Engineer: The target is the bacterial periplasmic mercury ion-binding protein: MKKLALTLALVLATPAAFAGEQVVKLSVPGMYCASCPFIVQSAISAVDGVEQVEADLETRSATVTFDDGVATVDAIIAASTNAGYPATVEKAGS

The starting design is a 65-residue minibinder: SSGPSDAEMIRYIEDFLRWVRENDPKVAENVEKFAEAFREEEDPEEKEEAFRAFRAFAENLRARR

In silico complex, binder last:
């Protein structure tokens, strides 16, 4: 009767460690071509502290995961803008 | 008219990809995806626009190296 050795397998491990990690969604209306998202992703990923970027052509947006102790939203926006893709923080609607 | 040919644009992209693999490997993954999409683009105006944006990005990254 040793099947209880599994002591709950705590499913609470779902929350990733958020040690300074932040997510921002940007509106990038200039992404209109199939290769455009990869330029945006390349430019943003080059910012120190950016961990992940995923640009979406259908919604003209980019979702950026970054270390807020290293990167800033302003630096991320500047990187995209300097590559020719002005970006703004997506607001929660209107 | 006097802009780079497809072959010249692809050569620039591949030379930069080689450089970025050594200097900023995190960025290289996305540059590879750009290179693949760029080779499949058939509209010459979209190719020129994408290349111009790519070159601006590439020059900026080299300057910050």
């Amino acid at each position: 009767m040793k099947k209880l050795a599994l002591t709950l397998a705590l499913v609470l491990a779902t929350p990733a460690a958020f040690a300074g990690e932040q997510v921002v969604k940007l509106s990038v209306p200039g992404m209109y071509c199939a290769s455009c998202p990869f330029i945006v992703q390349s430019a943003i990923s080059a910012v120190d502290g950016v961990e992940q970027v995923e640009a979406d052509l259908e919604t003209r947006s980019a979702t950026v995961t970054f270390d807020d102790g290293v990167a800033t939203v302003d630096a991320i926006i500047a990187a995209s803008t300097n590559a020719g893709y002005p970006a703004t923080v997506e607001k929660a609607g209107s | 008219s006097s802009g780079p040919s497809d072959a010249e644009m692809i050569r620039y992209i591949e030379d930069f990809l080689r450089w970025v693999r050594e200097n900023d490997p995190k960025v290289a993954e996305n540059v590879e995806k750009f290179a693949e999409a760029f080779r499949e683009e058939e509209d010459p105006e979209e190719k020129e626009e994408a290349f111009r944006a790519f070159r601006a990005f590439a020059e900026n990254l080299r300057a910050r190296r």

Where does it sit?

Analyst: Its second and third helices cover the target helix bearing S35, F38, I39, S42 and A46, and reach the target's loop residues Y32 and Y85. Every structure and effect described here is computed by a model, not measured.

Engineer: Binder K26 hydrogen-bonds to the target's V50 backbone and touches its E51, while binder F57 rests on target S42 and A43. What does K26F/F57Y do to binding?

Analyst: It greatly weakens predicted binding. No reliable pose emerges, so contacts cannot tell us which mutation is responsible.

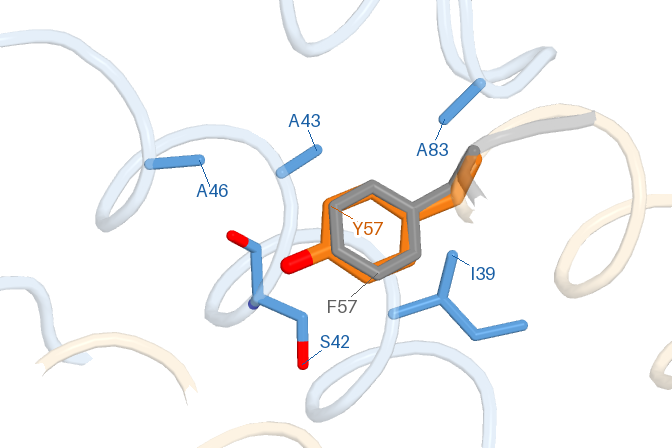
F57Y overlaid on the earlier pose, with the old side chain gray, the new one orange, and target residues including S42 and A43 blue. Only one of the repeated predictions is pictured each time, with dashes for its possible hydrogen bonds; the text goes by what most predictions agree on, which may be fewer bonds.

Engineer: Binder F34 lies against target S35 and I39, and binder E49 hydrogen-bonds to target Y32. Is F34M/E49Y harmful or helpful?

Analyst: Harmful, the model suggests. The methionine touches target F38 and I39, while the tyrosine leaves target Y32 for Y85 and the G84 backbone. Those contacts may not repay the ones lost.

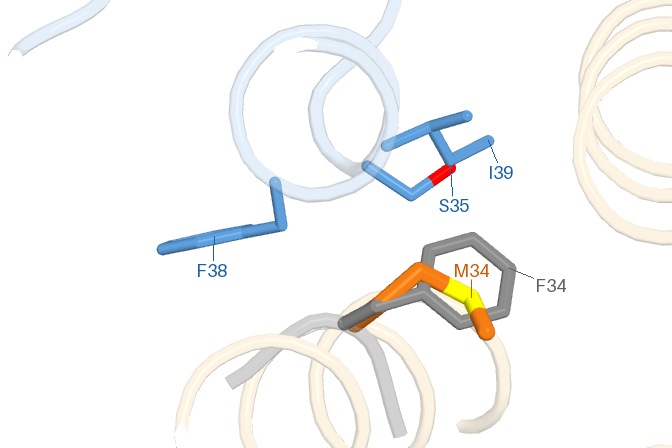
F34M beside target S35, F38 and I39.

Engineer: In the binder's third helix, A53 touches target I39 and Y85, and A56 grazes target N82. Does A53N/A56R impair binding?

Analyst: No, it improves predicted binding, and this mutant becomes the current lead. The asparagine hydrogen-bonds to target Y85, and the arginine lies along target N82 and A83, probably using reach that alanine lacks. Binder E46 and F54 also pick up target C33 and I39, respectively.

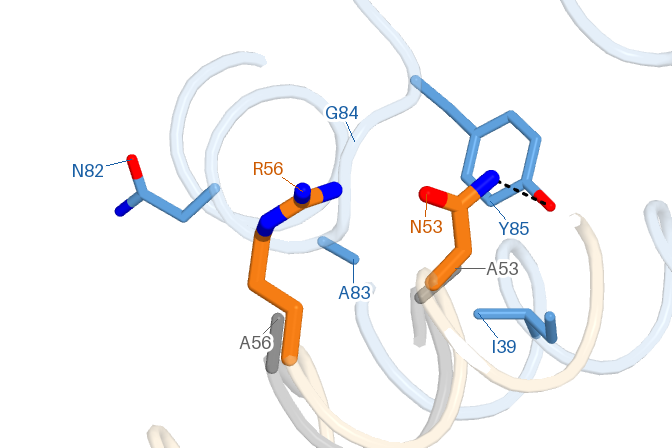
A53N/A56R with target I39, N82, A83 and Y85.

Engineer: Binder E29, in helix two, has no lasting target contact. Is the E29D mutant worse than the current lead?

Analyst: No, it is predicted to be about equivalent, and is not kept. The aspartate also stays clear of the target. Binder N30 loses its hydrogen bond to target S45, apparently at little cost.

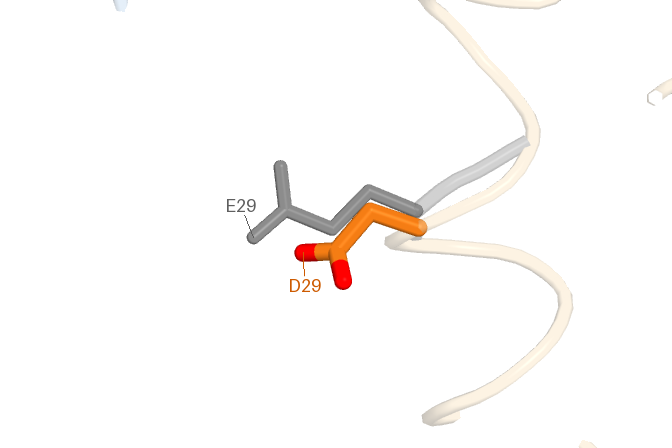
E29D, with no target residue near enough to draw.

Engineer: Binder V27 sits against target S42 and A46, binder R56 touches target N82 and A83, and binder N60 bonds to that N82's backbone. What is the expected outcome of V27K/R56F/N60Y?

Analyst: Probably much diminished binding, with no dependable pose. Burying a lysine's charge or losing the asparagine's bond could contribute, but the effects cannot be separated.

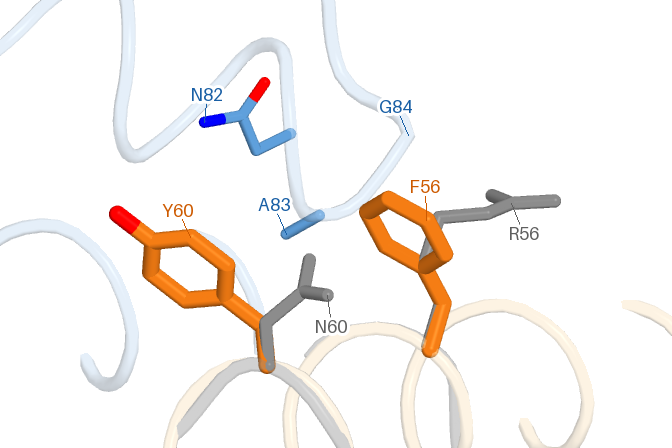
R56F/N60Y overlaid on the earlier pose near target N82, A83 and G84.

Engineer: The backbone of binder V31 hydrogen-bonds to target S42. What does V31L do to binding?

Analyst: It sharply weakens modelled binding. Leucine only grazes that serine, and binder F57 replaces F54 against target I39. The larger side chain may shift how the helices sit.

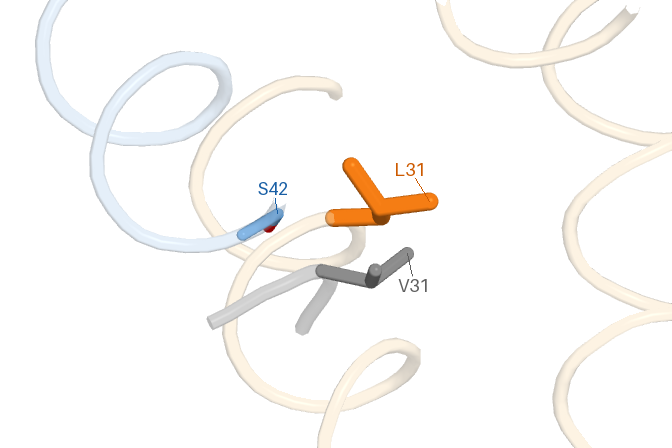
V31L next to target S42.

Engineer: Binder A37 nestles against target S35 and F38, and binder L61 skims target A46. Is A37M/L61R harmful or helpful?

Analyst: Harmful, by prediction. Methionine adds target A34, and arginine remains marginal. However, the binder loses hydrogen bonds to target S42 and S45 and its contact from E46 to target C33, suggesting a disturbed fit.

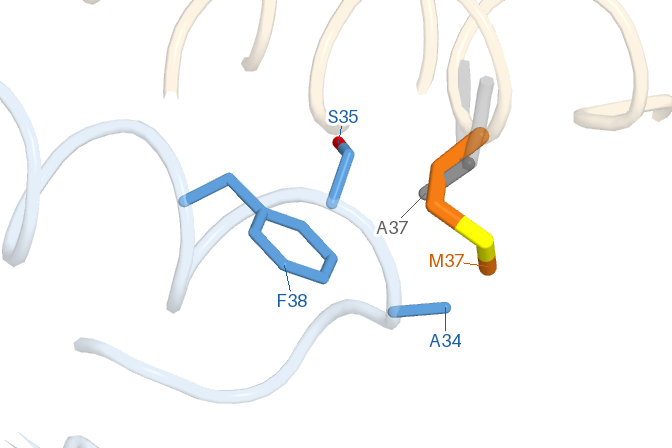
A37M with target A34, S35 and F38.

Engineer: In the binder's loops, P4 has no stable contact and D24 grazes target A46. Binder E46 touches target C33. Does P4F/D24Y/E46H impair binding?

Analyst: No, computed binding improves, and all three join the current lead. Histidine keeps the cysteine contact, while neither loop residue holds the target. Binder R64 gains a bond to the target's A46 backbone, and binder N30 loses its bond to target S45. No single mutation can take the credit.

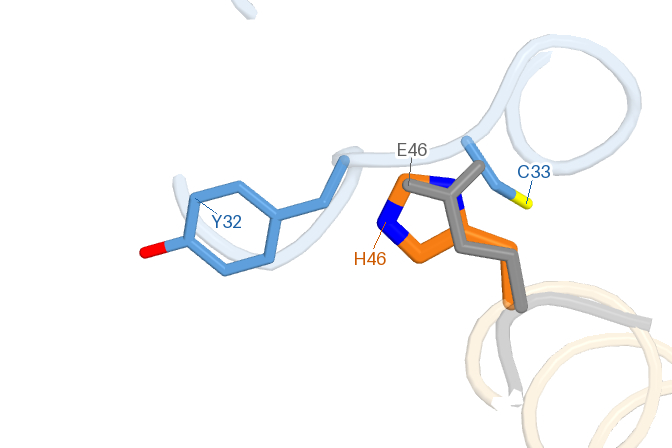
E46H beside target Y32 and C33.

Engineer: Binder N53 hydrogen-bonds to target Y85. Is the N53V mutant worse than the current lead?

Analyst: Yes, it is predicted to be far worse. Valine touches target I39 and Y85, but its side chain cannot hydrogen-bond, which likely matters here. Binder R56 also loses target N82.

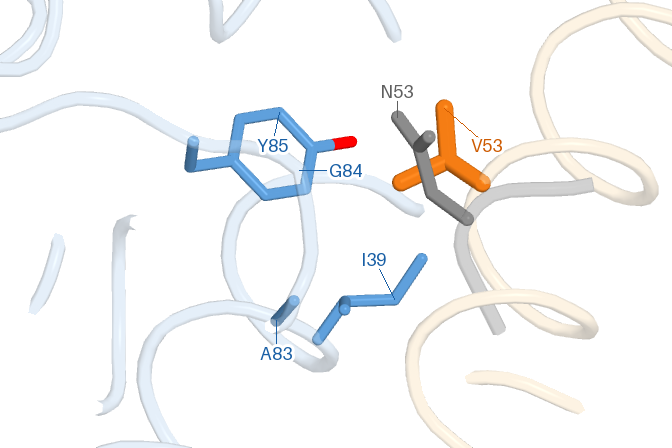
N53V among target I39, A83, G84 and Y85.

Engineer: Binder loop residue E41 brushes target C33 and A34. What is the expected outcome of E41V?

Analyst: Probably diminished binding. Valine just brushes target S35, so the contacts explain little. Its branching close to the backbone may suit the loop poorly.

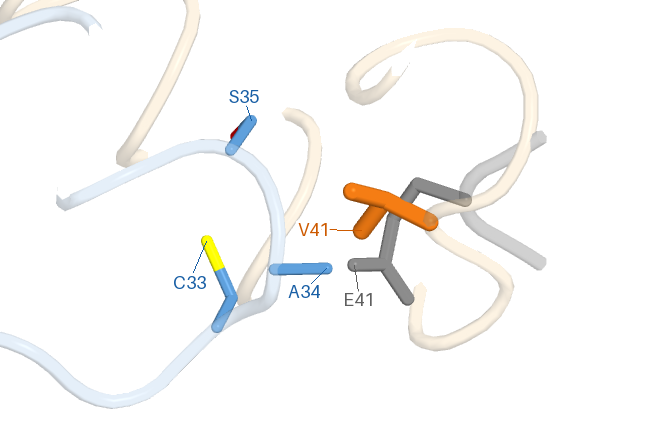
E41V near target C33, A34 and S35.

Engineer: Binder V31 now only grazes target S42, and binder K33 lies on target F38. What does V31W/K33L do to binding?

Analyst: It greatly weakens predicted binding. Leucine keeps target F38, and tryptophan reaches target I39 and bonds to S42. But binder V27 loses target S42 and A46, and binder K26 loses a bond to the target's S45 backbone. As with V31L, added bulk may unseat the helix.

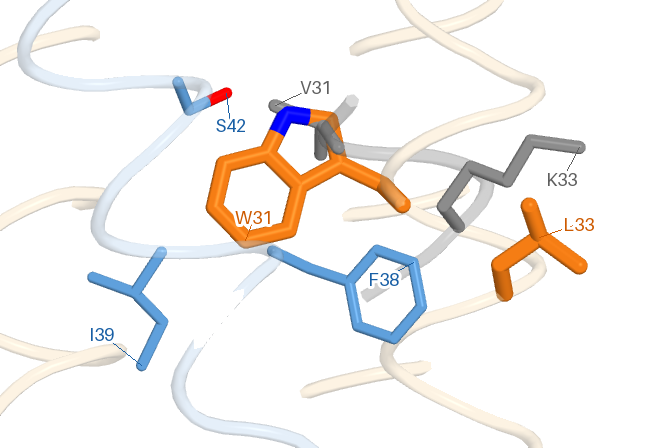
V31W/K33L with target F38, I39 and S42.

Engineer: Is N53A, which restores alanine where the binder bonds to target Y85, harmful or helpful?

Analyst: Harmful, in the model. Alanine still touches the tyrosine but loses the bond, and binder R56 slips off target N82. This suggests that the asparagine contributes in its own right.

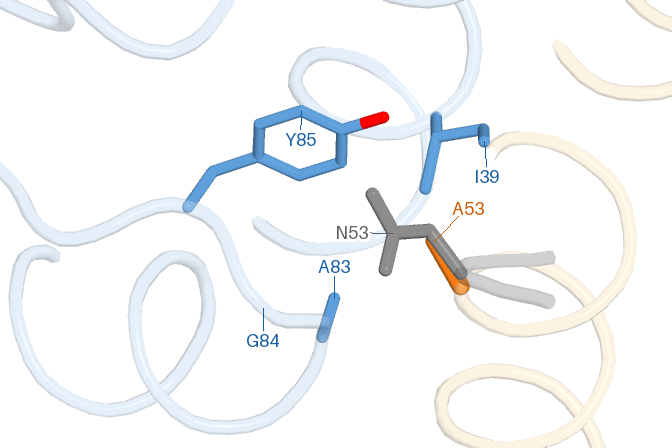
N53A beside target A83, G84 and Y85.

Engineer: Back at binder E41, on the fringe of target C33 and A34, does E41M impair binding?

Analyst: No, predicted binding holds steady, and the current lead stays. Methionine settles against target C33, and binder H46 and E49 engage target Y32, without evident benefit. The loop seems not to need a charge here.

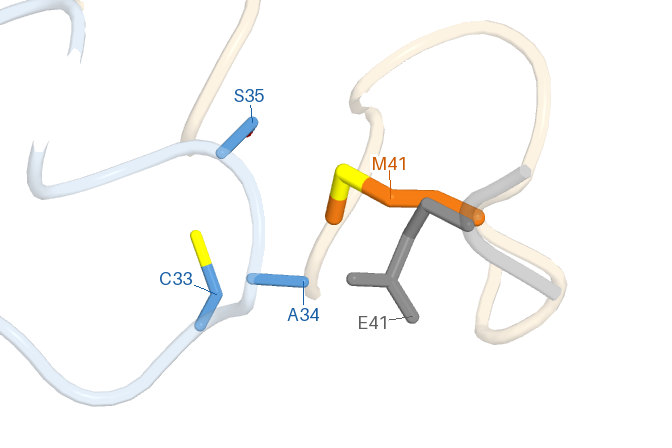
E41M near target C33, A34 and S35.

Engineer: At the binder's tail, R64 bonds to the target's A46 backbone and R65 has no regular partner. Is the R64A/R65Q mutant worse than the current lead?

Analyst: No, it is computed to be roughly equivalent, and is not adopted. Neither new residue engages the target, so that bond looks dispensable.

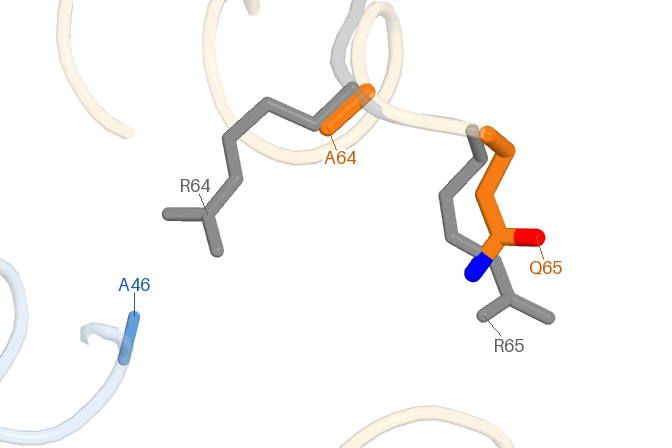
R64A/R65Q with target A46.

Engineer: Binder E49, in helix three, has no persistent contact in the current lead. What is the expected outcome of E49H?

Analyst: Probably improved binding, making this the current lead. Histidine rests on target Y32 and hydrogen-bonds to both it and the target's G30 backbone. Binder E45 also bonds to target Y32, and binder E41 to the target's A34 and S35 backbone. A compact polar ring plausibly suits this loop because it can both pack and bond.

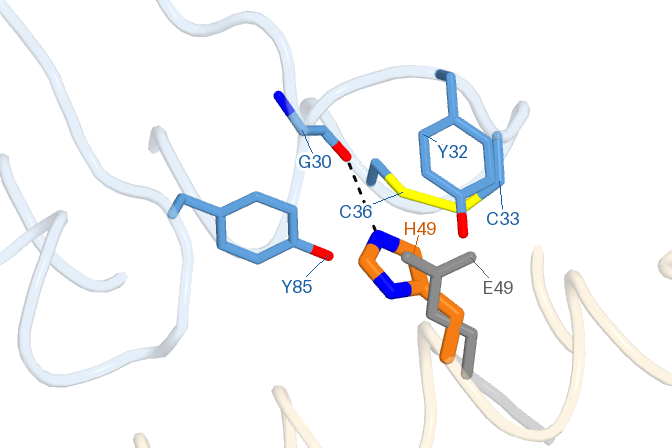
E49H with target G30, Y32 and C33.

Engineer: Binder E41 now bonds to target A34 and S35. What does E41H do to binding?

Analyst: Nothing notable is predicted, so glutamate stays. Histidine merely grazes target A34, and the bonds from binder E45 to target Y32 and binder H49 to target G30 disappear. New contacts with target C33, F38 and S42 may compensate.

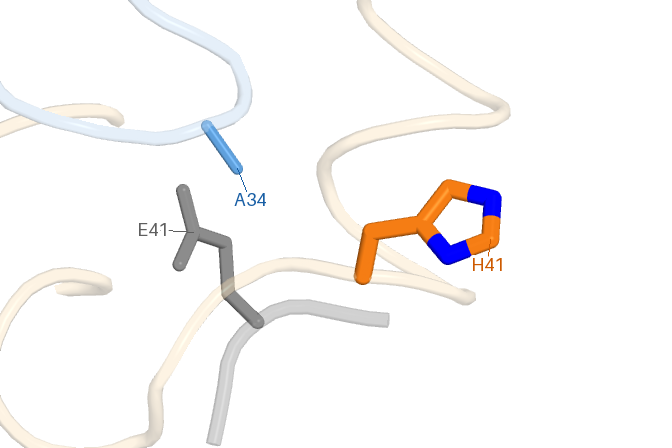
E41H near target A34, with the old binder overlaid on the new pose.

Engineer: Binder N53 touches target A83 and G84 and bonds to Y85, while binder R64 bonds to the target's A46 backbone. Is N53A/R64K harmful or helpful?

Analyst: Harmful, according to the prediction. Lysine preserves the backbone bond. Alanine touches target I39 and Y85 without bonding, and binder F54 loses target I39. Given its earlier effect alone, N53A is the likelier cause.

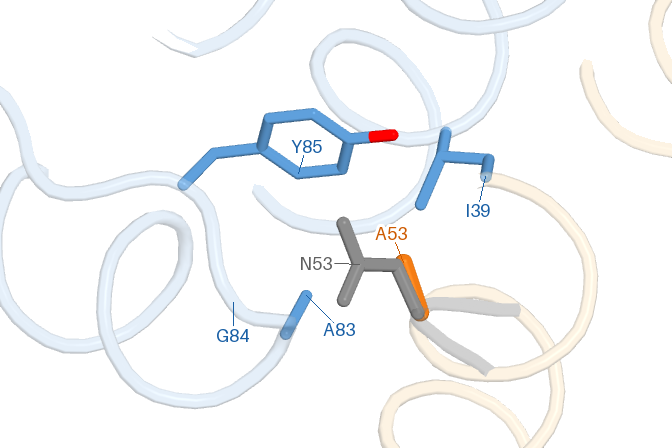
N53A among target I39, A83, G84 and Y85.

Engineer: Which design comes out best overall?

Analyst: The one carrying P4F/D24Y/E46H/E49H/A53N/A56R, which has a confidently modelled interface and far better predicted binding than the start: SSGFSDAEMIRYIEDFLRWVRENYPKVAENVEKFAEAFREEEDPEHKEHAFRNFRRFAENLRARR

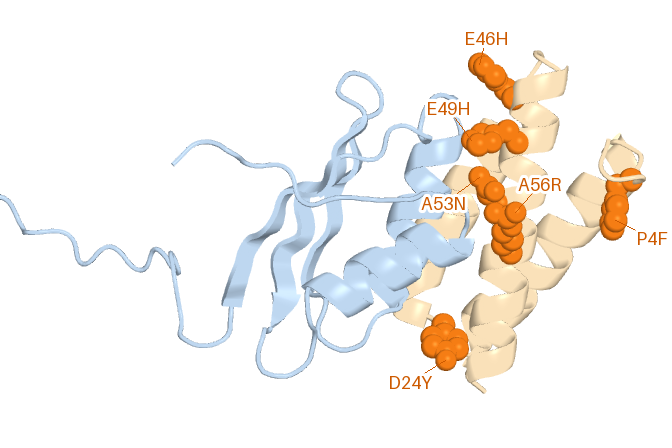
The final complex, with the target pale blue, the binder pale orange and the changed side chains as orange spheres.

Engineer: What does this target want from a binder?

Analyst: The predictions favor a nonpolar center, with binder V27, F34, A37, F54 and F57 covering the target helix from S35 to A46. At the target's loops they favor side chains that both pack and hydrogen-bond: binder N53 against target Y85, and binder H49 against target Y32 and G30. Binder H46 and R56 add packing alongside, though neither is tested alone.

They disfavor leucine at binder position 31, and probably tryptophan too, along with alanine or valine at 53 and valine at 41. Combined mutations that disturb the nonpolar center also fare poorly, whereas binder positions 29, 64 and 65 tolerate the changes tried. A larger side chain is best avoided when its new contacts come at the expense of its neighbors' fit.